# Designing a Minibinder for a Dehalococcoidia Ester Cyclase

The target was an ester cyclase from Dehalococcoidia.

Target sequence: MSLEENKKLVADFFNAMKVADLETLDKITTDDFAFKPMIGEGGLKKEAFMKMIGGVLGAFSDHTNRIDDIVAEGDKVSVRMTVTGVHTGQWGKFAPTGKSFKIAECFFLRIENGRIAEYMGIKDALGQYQQLGILPPNDEIG

Starting binder: SEEMSVEEAVEYAGELTYEVTGSPALAKVIVKAVEEEIEEEGLSDPDDVEEVKEYIYRPLIFV

A model of the two together, with the target as the first chain:
């Protein structure tokens, strides 16, 4: 696929994820698709990842994702993204706070035979938990 | 010995959270949350491996 086709595929992936379009996500990902954190070993296979999407969208209303930068080369696409949401539902052990978040996320995606094979990245998790009031600001946590 | 122990899963969740975020405070909060989820669900069976991973990666997942 061309680099522009790879960028469009990745844009379609984030649009499908934004609304939990699991049928589209399944079609545009490889059978051995993996979510991977940028650091550390391991990750989640497709089924577990898709279950987590449902959980996130159940916990956060008004969820948005905006591609701020997108670059493609070879079989890789890199994305810088701004993500927002409002914590209105149960999130694991965390009862809804009613607070909103706005964080940066950065990703590398590997494309294989016209489908996404790897979704690797990092988010501002500390900032998210602080904005939701689950953790205090940096100057209060030492 | 035949499956991930509660202690091993909790330790890994804390270590991964700290490694990714650089925040001991967040790692501590996540350790407590994972401990509670594993205890409440009674997760120690090898067939539960993917569910344990979901608790470990929930704080880090990006959607």
């Amino acid at each position: 696929m061309s680099l522009e086709e790879n960028k469009k595929l990745v844009a379609d992936f984030f649009n499908a994820m934004k609304v939990a379009d699991l049928e589209t996500l399944d079609k545009i990902t490889t059978d051995d698709f993996a979510f991977k954190p940028m650091i550390g070993e391991g990750g989640l296979k497709k089924e577990a990842f898709m279950k987590m999407i449902g959980g996130v969208l159940g916990a956060f209303s008004d969820h948005t994702n905006r591609i701020d930068d997108i670059v493609a080369e070879g079989d890789k696409v890199s994305v810088r993204m701004t993500v927002t949401g409002v914590h209105t539902g149960q999130w694991g052990k965390f009862a809804p706070t009613g607070k909103s978040f706005k964080i940066a996320e950065c990703f590398f995606l590997r494309i294989e035979n016209g489908r996404i094979a790897e979704y690797m990245g990092i988010k501002d998790a500390l900032g998210q938990y602080q904005q939701l009031g689950i953790l205090p600001p940096n100057d209060e946590i030492g | 010995s035949e499956e991930m122990s509660v202690e091993e899963a909790v330790e890994y969740a804390g270590e991964l959270t700290y490694e990714v975020t650089g925040s001991p405070a967040l790692a501590k909060v996540i350790v407590k949350a994972v401990e509670e989820e594993i205890e409440e669900e009674g997760l120690s069976d090898p067939d539960d491996v993917e569910e344990v991973k979901e608790y470990i990666y929930r704080p880090l997942i990006f959607v």

All structures and effects on binding described here came from computer prediction, not from laboratory measurement.

## The binder's helices and C-terminal tail

Round 1 swapped E to Y at position 37 and F to L at position 62. The variant seemed, by prediction, to bind far less strongly than the starting design. Binder E37 had rested against target K93, and binder F62 against target F35, E105, F107 and Y119. No reliable complex emerged, so neither swap could be singled out.

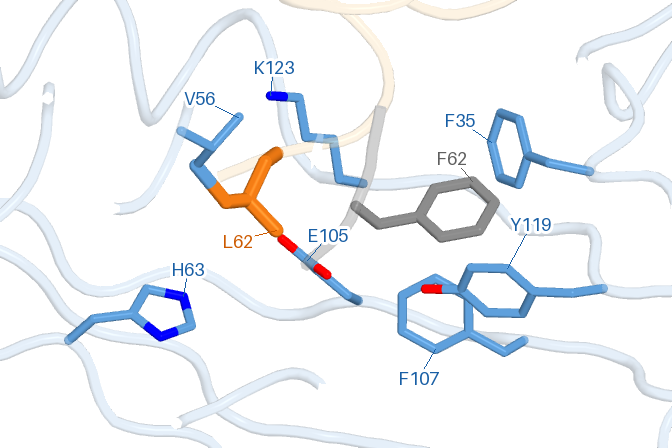
F to L at position 62 near target F35, E105, F107 and Y119, with the old side chain gray, the new one orange and target residues blue. Dashes in these pictures mark polar contacts in a single prediction; the text follows the consensus of the predictions, so the two can differ.

Round 2 changed V to K at position 20, A to I at 25 and R to M at 58. Predicted affinity fell sharply relative to the incumbent, still the starting design. The original residues had met target I122, I141 and the M52/W91/G92 patch, respectively. Placing a charge beside I122 may have been costly, but the binder's placement was too uncertain to tell.

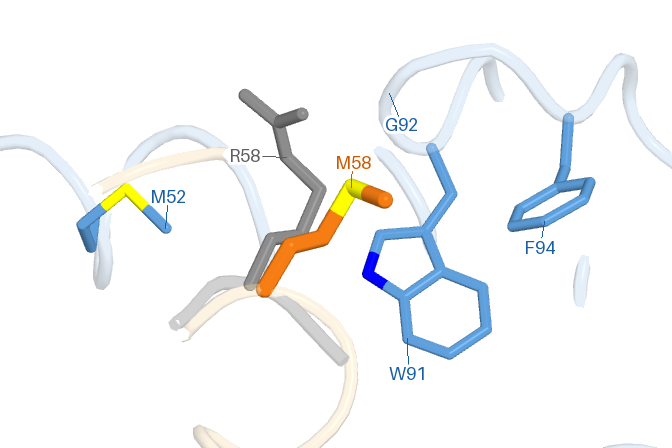
R to M at position 58, with target M52, W91, G92 and F94.

In round 3, P to L at position 59 and V to P at 63 greatly enhanced predicted affinity, and the variant became the incumbent. Binder L59 reached target W91 and F94, aromatic partners well suited to leucine, while its backbone hydrogen bond moved from target K123 to Y129.

The tail also rearranged. Binder P63 lay against target V83, E105 and F107, and binder F62 entered the hydrophobic pocket around target M17, I53 and V56, where V63 had been. Better burial of nonpolar surface plausibly explained the gain, though the two swaps could not be separated.

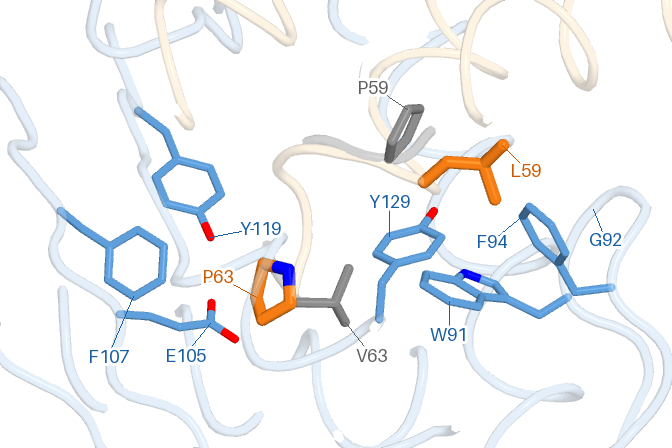
V to P at position 63 and P to L at 59, with target W91, F94, E105, F107 and Y129.

Round 4 combined S to H at position 1, V to L at 20 and I to T at 61, for a large predicted loss. Binder position 1 stayed clear of the target, and position 20 shifted from target I122 to P37. Binder I61 had nestled against target F35, P37 and G121, whereas threonine only grazed F35 and K123. A smaller, polar residue probably suited this nonpolar surface poorly.

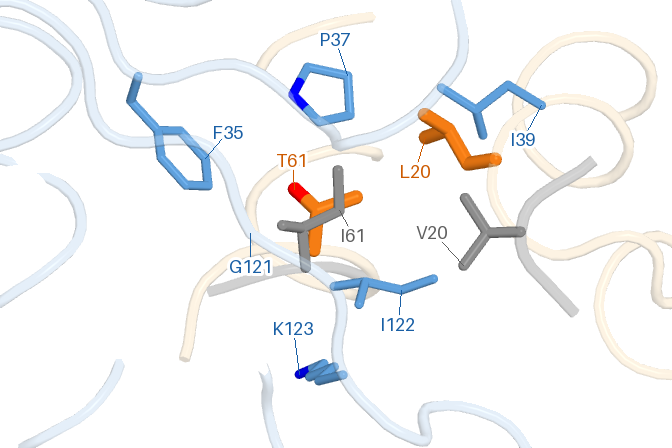
I to T at position 61 and V to L at 20, with target F35, P37, G121 and I122.

Round 5 changed L to M at position 16, I to V at 30 and L to Y at 60. The variant appeared to bind much more weakly in the model. Binder position 16 traded target P37 for I39, and the shortened position 30 lost target Y129. Binder Y60 reached target G92, K93 and F94, where leucine had contributed little anywhere, but the new contacts evidently did not offset the losses.

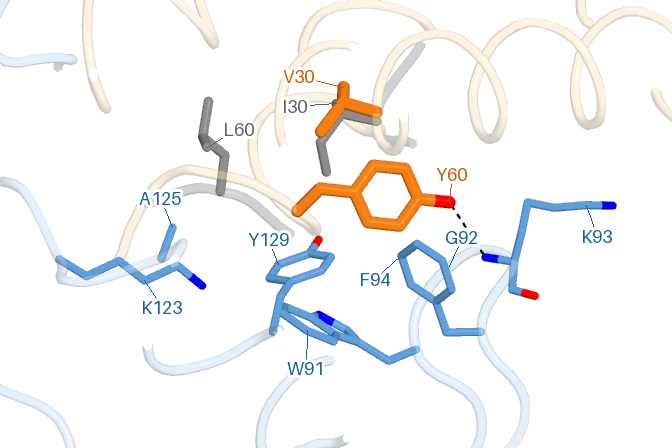
L to Y at position 60 and I to V at 30, with target G92, K93, F94 and Y129.

After round 6 swapped E to R at position 54, R to F at 58 and L to F at 60, computed affinity decreased steeply. Binder F58 kept arginine's partners, and F60 settled against target A125. Binder R54 added contacts with target A48 and K51, the latter possibly bringing charge repulsion. Binder E50 also lost its hold on target L44 and the K45 backbone.

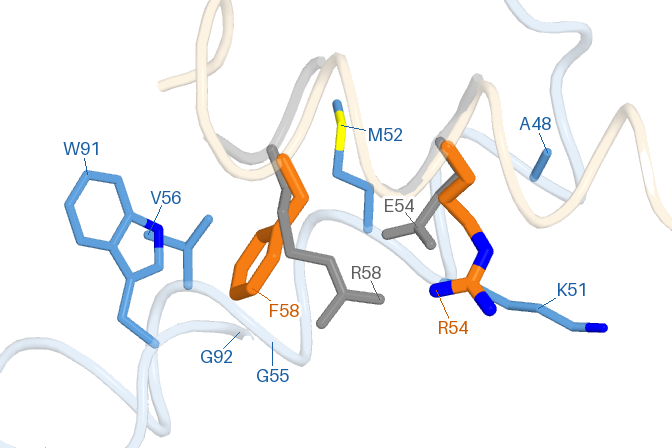
R to F at position 58 and E to R at 54, with target A48, K51, M52 and W91.

## The hydrophobic pocket and its rim

In round 7, Y to F at position 12 and F to M at 62 strongly reduced predicted affinity. Without its hydroxyl, binder position 12 lost a hydrogen bond to the backbone of target E41. Binder M62 stayed in the pocket but no longer reached target F35 or I53. Either change could have contributed.

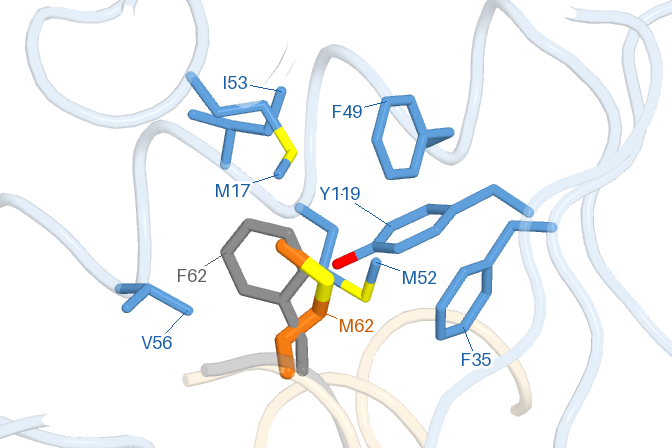
F to M at position 62, with target M17, F35, F49, M52, I53 and V56.

Round 8, L to E at position 16 and E to D at 19, brought a large predicted loss. Binder E16 hydrogen-bonded to the backbone of target G42 but gave up leucine's contact with P37, and the shorter D19 only brushed target I39. Binder Y12 also let go of target E41. Extra negative charge near that glutamate may have disturbed this edge of the interface.

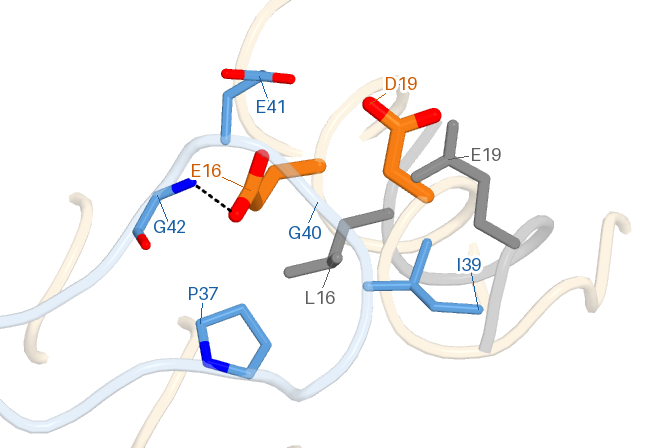
L to E at position 16 and E to D at 19, with target P37, I39, E41 and G42.

Round 9 changed Y to H at position 55, F to D at 62 and P to Y at 63. Modelling suggested weaker binding than the incumbent's. Binder H55 lost tyrosine's contact with target G92 and its hydrogen bond to the K93 backbone, while binder Y63 retained target E105 and F107. Binder D62 hardly engaged the pocket, consistent with the cost of burying a carboxylate.

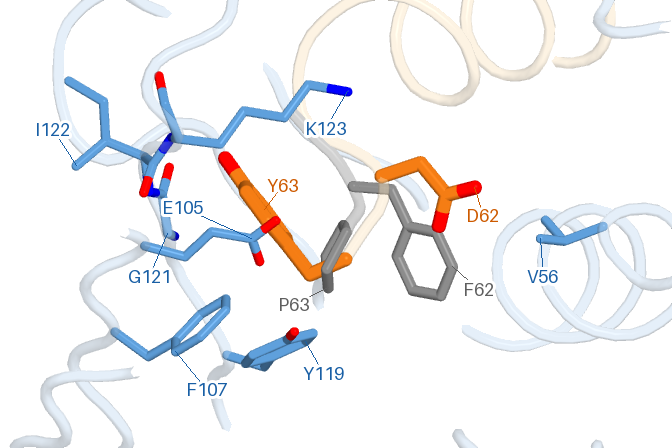
F to D at position 62 and P to Y at 63, with target V56, E105, F107 and K123.

With round 10's swaps, E to L at position 54 and Y to L at 55, predicted affinity was roughly maintained, and the incumbent stayed. Binder L54 kept target L44 and exchanged M52 for A48 and K51, while binder L55 lost the hydrogen bond to target K93. Either both swaps mattered little, or a benefit at one masked a cost at the other.

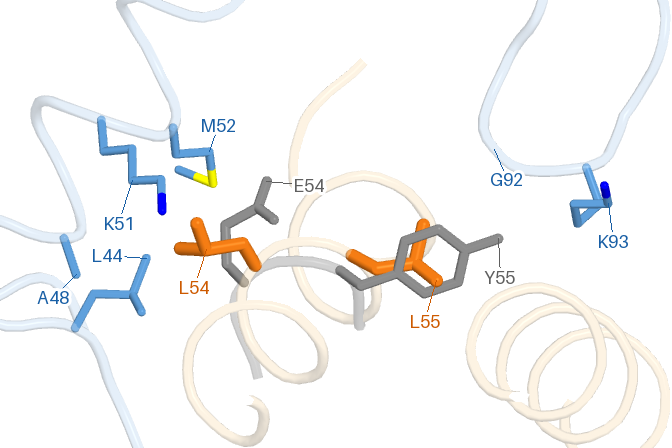
E to L at position 54 and Y to L at 55, with target L44, A48, K51, G92 and K93.

In round 11, S to M at position 23, Y to W at 57 and F to I at 62 severely reduced predicted affinity. Binder S23 had adjoined target L126, and F62 had filled the pocket. Binder Y57 had fitted among target F35, P37 and L44, hydrogen-bonding to the G43 backbone. Tryptophan might have crowded that site, but no dependable binding geometry was found to check this.

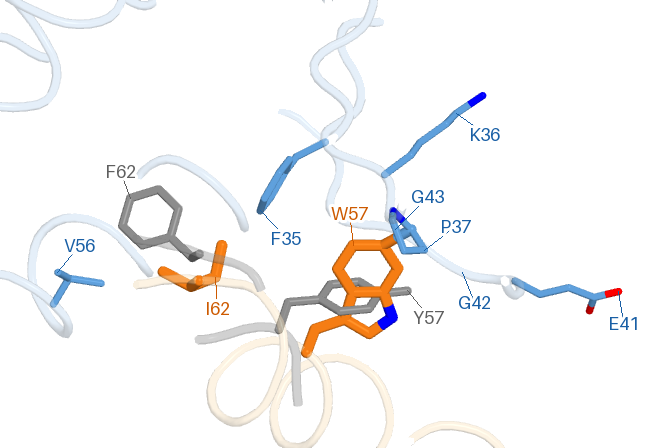
F to I at position 62 and Y to W at 57, with target F35, P37, G43 and V56.

Round 12 paired E to F at position 19 with Y to H at 55, giving a large predicted loss. Binder F19 merely kept glutamate's partner, target I39, while H55 again made no lasting contact. Binder Y12, V29 and E50 also lost contacts, so the cost may have been spread across the interface.

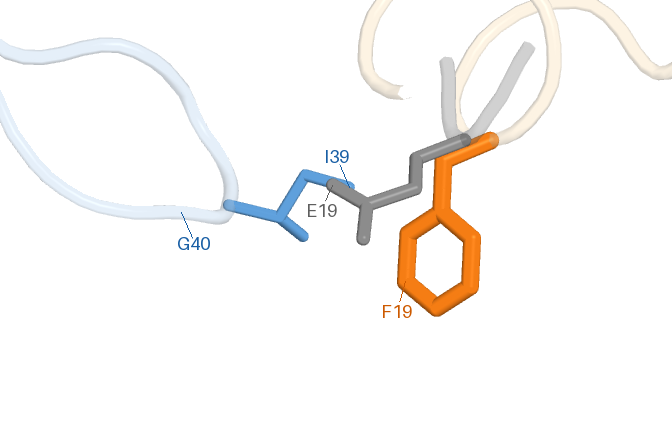
E to F at position 19, with target I39 and G40.

## The target's aromatic loop and the helix beside the pocket

Round 13 swapped V to S at position 20, E to G at 36 and L to F at 59. The variant seemed, in the model, to bind about as strongly as the incumbent, which was retained. Binder S20 loosened from target I122, and G36 gave up a salt bridge to target K93. Binder F59 kept target W91 and F94 and added G92, suggesting room for a ring there.

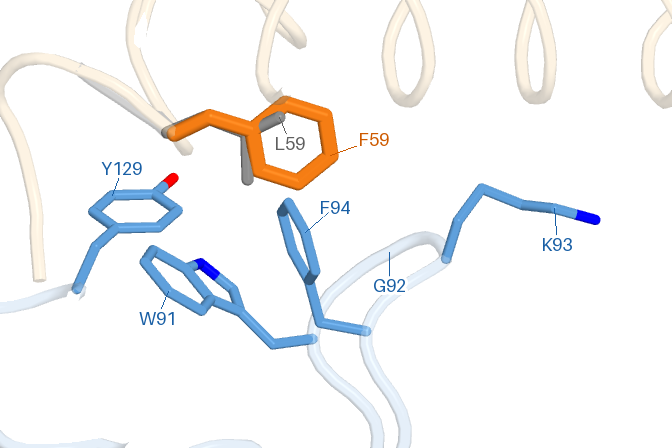
L to F at position 59, with target W91, G92, F94 and Y129.

Following round 14, E to N at position 2, E to I at 54 and F to L at 62, predicted affinity increased, making this variant the new incumbent. Binder position 2 remained off the interface. Binder I54 lay against target L44, K51 and M52, a largely nonpolar surface that plausibly suited it. Binder L62 touched less of the pocket but kept target M52, I53 and its backbone hydrogen bond to K123.

Nearby, binder Y57 gained contact with target M52, and binder R58 hydrogen-bonded to that residue's backbone. No swap was isolated. Leucine at 62 had also featured in round 1's loss, but with a different partner swap and before the tail rearranged.

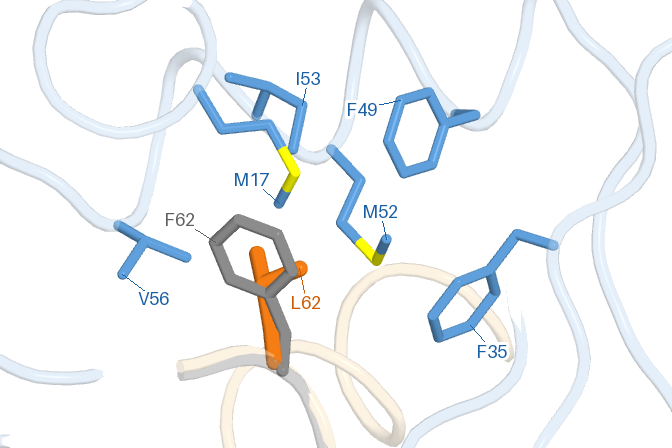
F to L at position 62, with target M17, F35, F49, M52, I53 and V56.

In round 15, R to V at position 58 and P to R at 63 reduced predicted affinity. Binder V58 still touched target M52 but could not hydrogen-bond to its backbone. Binder R63 left target E105 and F107 to form hydrogen bonds with target H63 and N65, apparently an insufficient replacement.

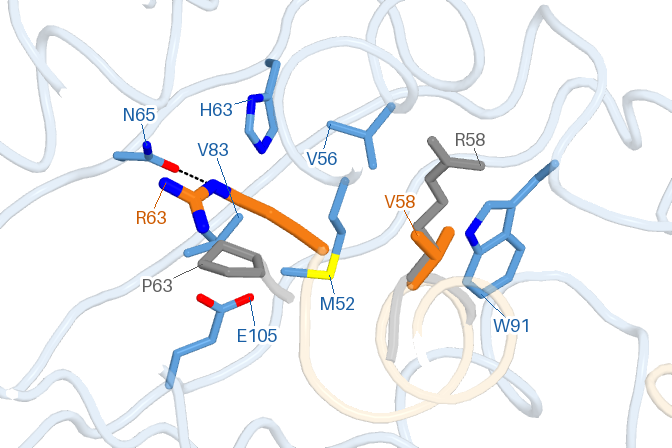
P to R at position 63 and R to V at 58, with target M52, H63, N65 and E105.

Round 16 combined V to L at position 20, P to K at 24 and R to G at 58. The prediction was near parity, leaving the incumbent in place. Binder L20 touched target I39 as well as I122, and position 24 stayed out of contact. Binder G58 lost target M52 and G55 but formed a backbone hydrogen bond to W91. Arginine thus looked dispensable, which pointed toward position 63 in the previous round.

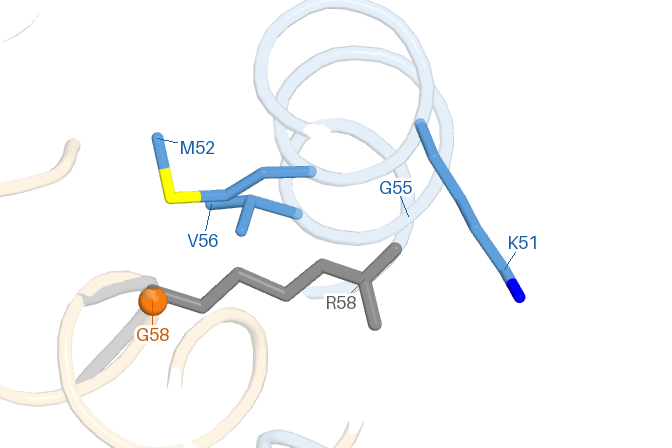
R to G at position 58, with target K51, M52, G55 and V56.

## The tail's tip and the outer contacts

Round 17 changed Y to H at position 12, A to L at 25 and P to D at 63. The variant was expected to bind less strongly than the incumbent. Binder H12 lost the hydrogen bond to target E41, while binder L25 gained firmer contact with target L135 and P136. Binder D63 left target F107 for F60 and sat near target E105, where like charges probably repelled.

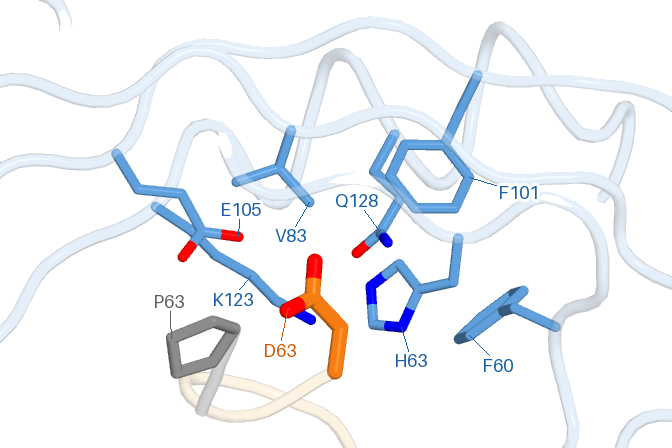
P to D at position 63, with target F60, H63, V83 and E105.

After round 18 swapped A to S at position 33, R to H at 58 and L to V at 62, computed affinity was essentially unchanged, so the incumbent stood. Binder S33 kept target F94 but lost K93, and H58 moved to target V56 and W91. Binder V62 lost target I53 but kept M52 and the K123 hydrogen bond, suggesting that the pocket need not be completely filled.

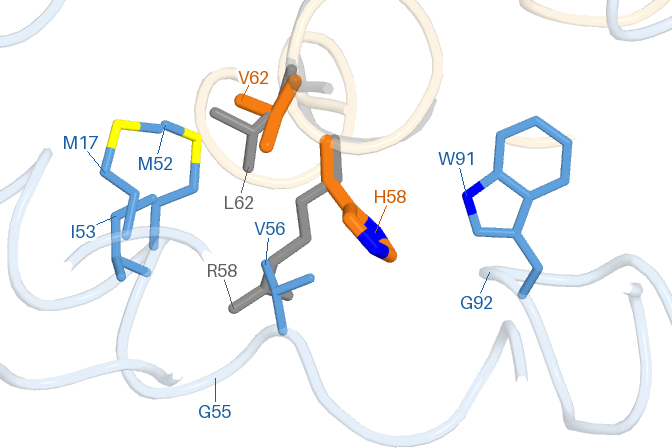
R to H at position 58 and L to V at 62, with target M52, I53, V56 and W91.

In round 19, E to A at position 19 and E to D at 40 were about neutral for predicted affinity and were not kept. Binder position 19 only skimmed target I39 both before and after. The shorter binder D40 lost the salt bridge to target K93, implying that this ion pair contributed little.

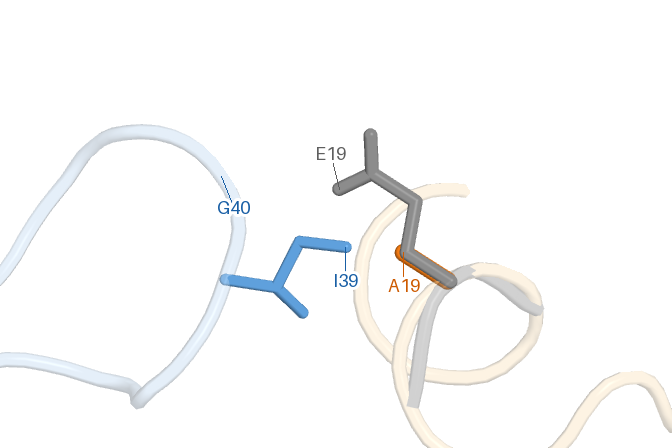
E to A at position 19, with target I39 and G40.

## The resulting design

The best design came from round 14. It carried E to N at position 2, E to I at 54, P to L at 59, F to L at 62 and V to P at 63. Its interface was modelled with confidence, and it was predicted to bind far more strongly than the starting design.

Final binder: SNEMSVEEAVEYAGELTYEVTGSPALAKVIVKAVEEEIEEEGLSDPDDVEEVKIYIYRLLILP

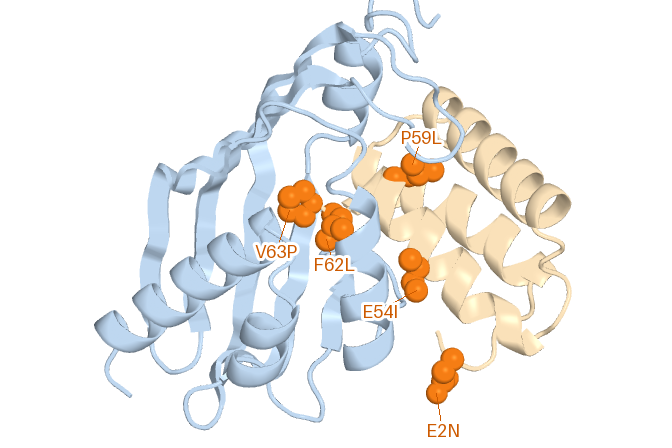
The whole final complex, with the target pale blue, the binder pale orange and side chains that differ from the start as orange spheres.

## What the target wanted from a binder

Because swaps always came in groups, preferences at single positions remained inferences. The predictions favored a mainly hydrophobic third helix and tail. Binder position 54 suited isoleucine or leucine against target L44, and position 59 suited leucine or phenylalanine against target W91 and F94. Position 62 accepted leucine, phenylalanine or valine beside target M52, although nonpolar character alone did not guarantee a good result. Proline at 63 fitted against target E105 and F107.

The predictions also favored keeping binder Y12 and Y57, which hydrogen-bonded to the target backbone, and nonpolar L16, I30 and I61, against target P37, Y129 and F35, respectively. Binder L26 and V29 added hydrophobic contacts around target L135 but were never varied. Position 58 and the salt bridges to target K93 appeared more forgiving.

The changes to avoid, all found in variants predicted to bind more weakly, were charged residues at binder positions 16, 62 and 63, arginine at 54, histidine at 55, threonine at 61 and replacement of the tyrosine at 12.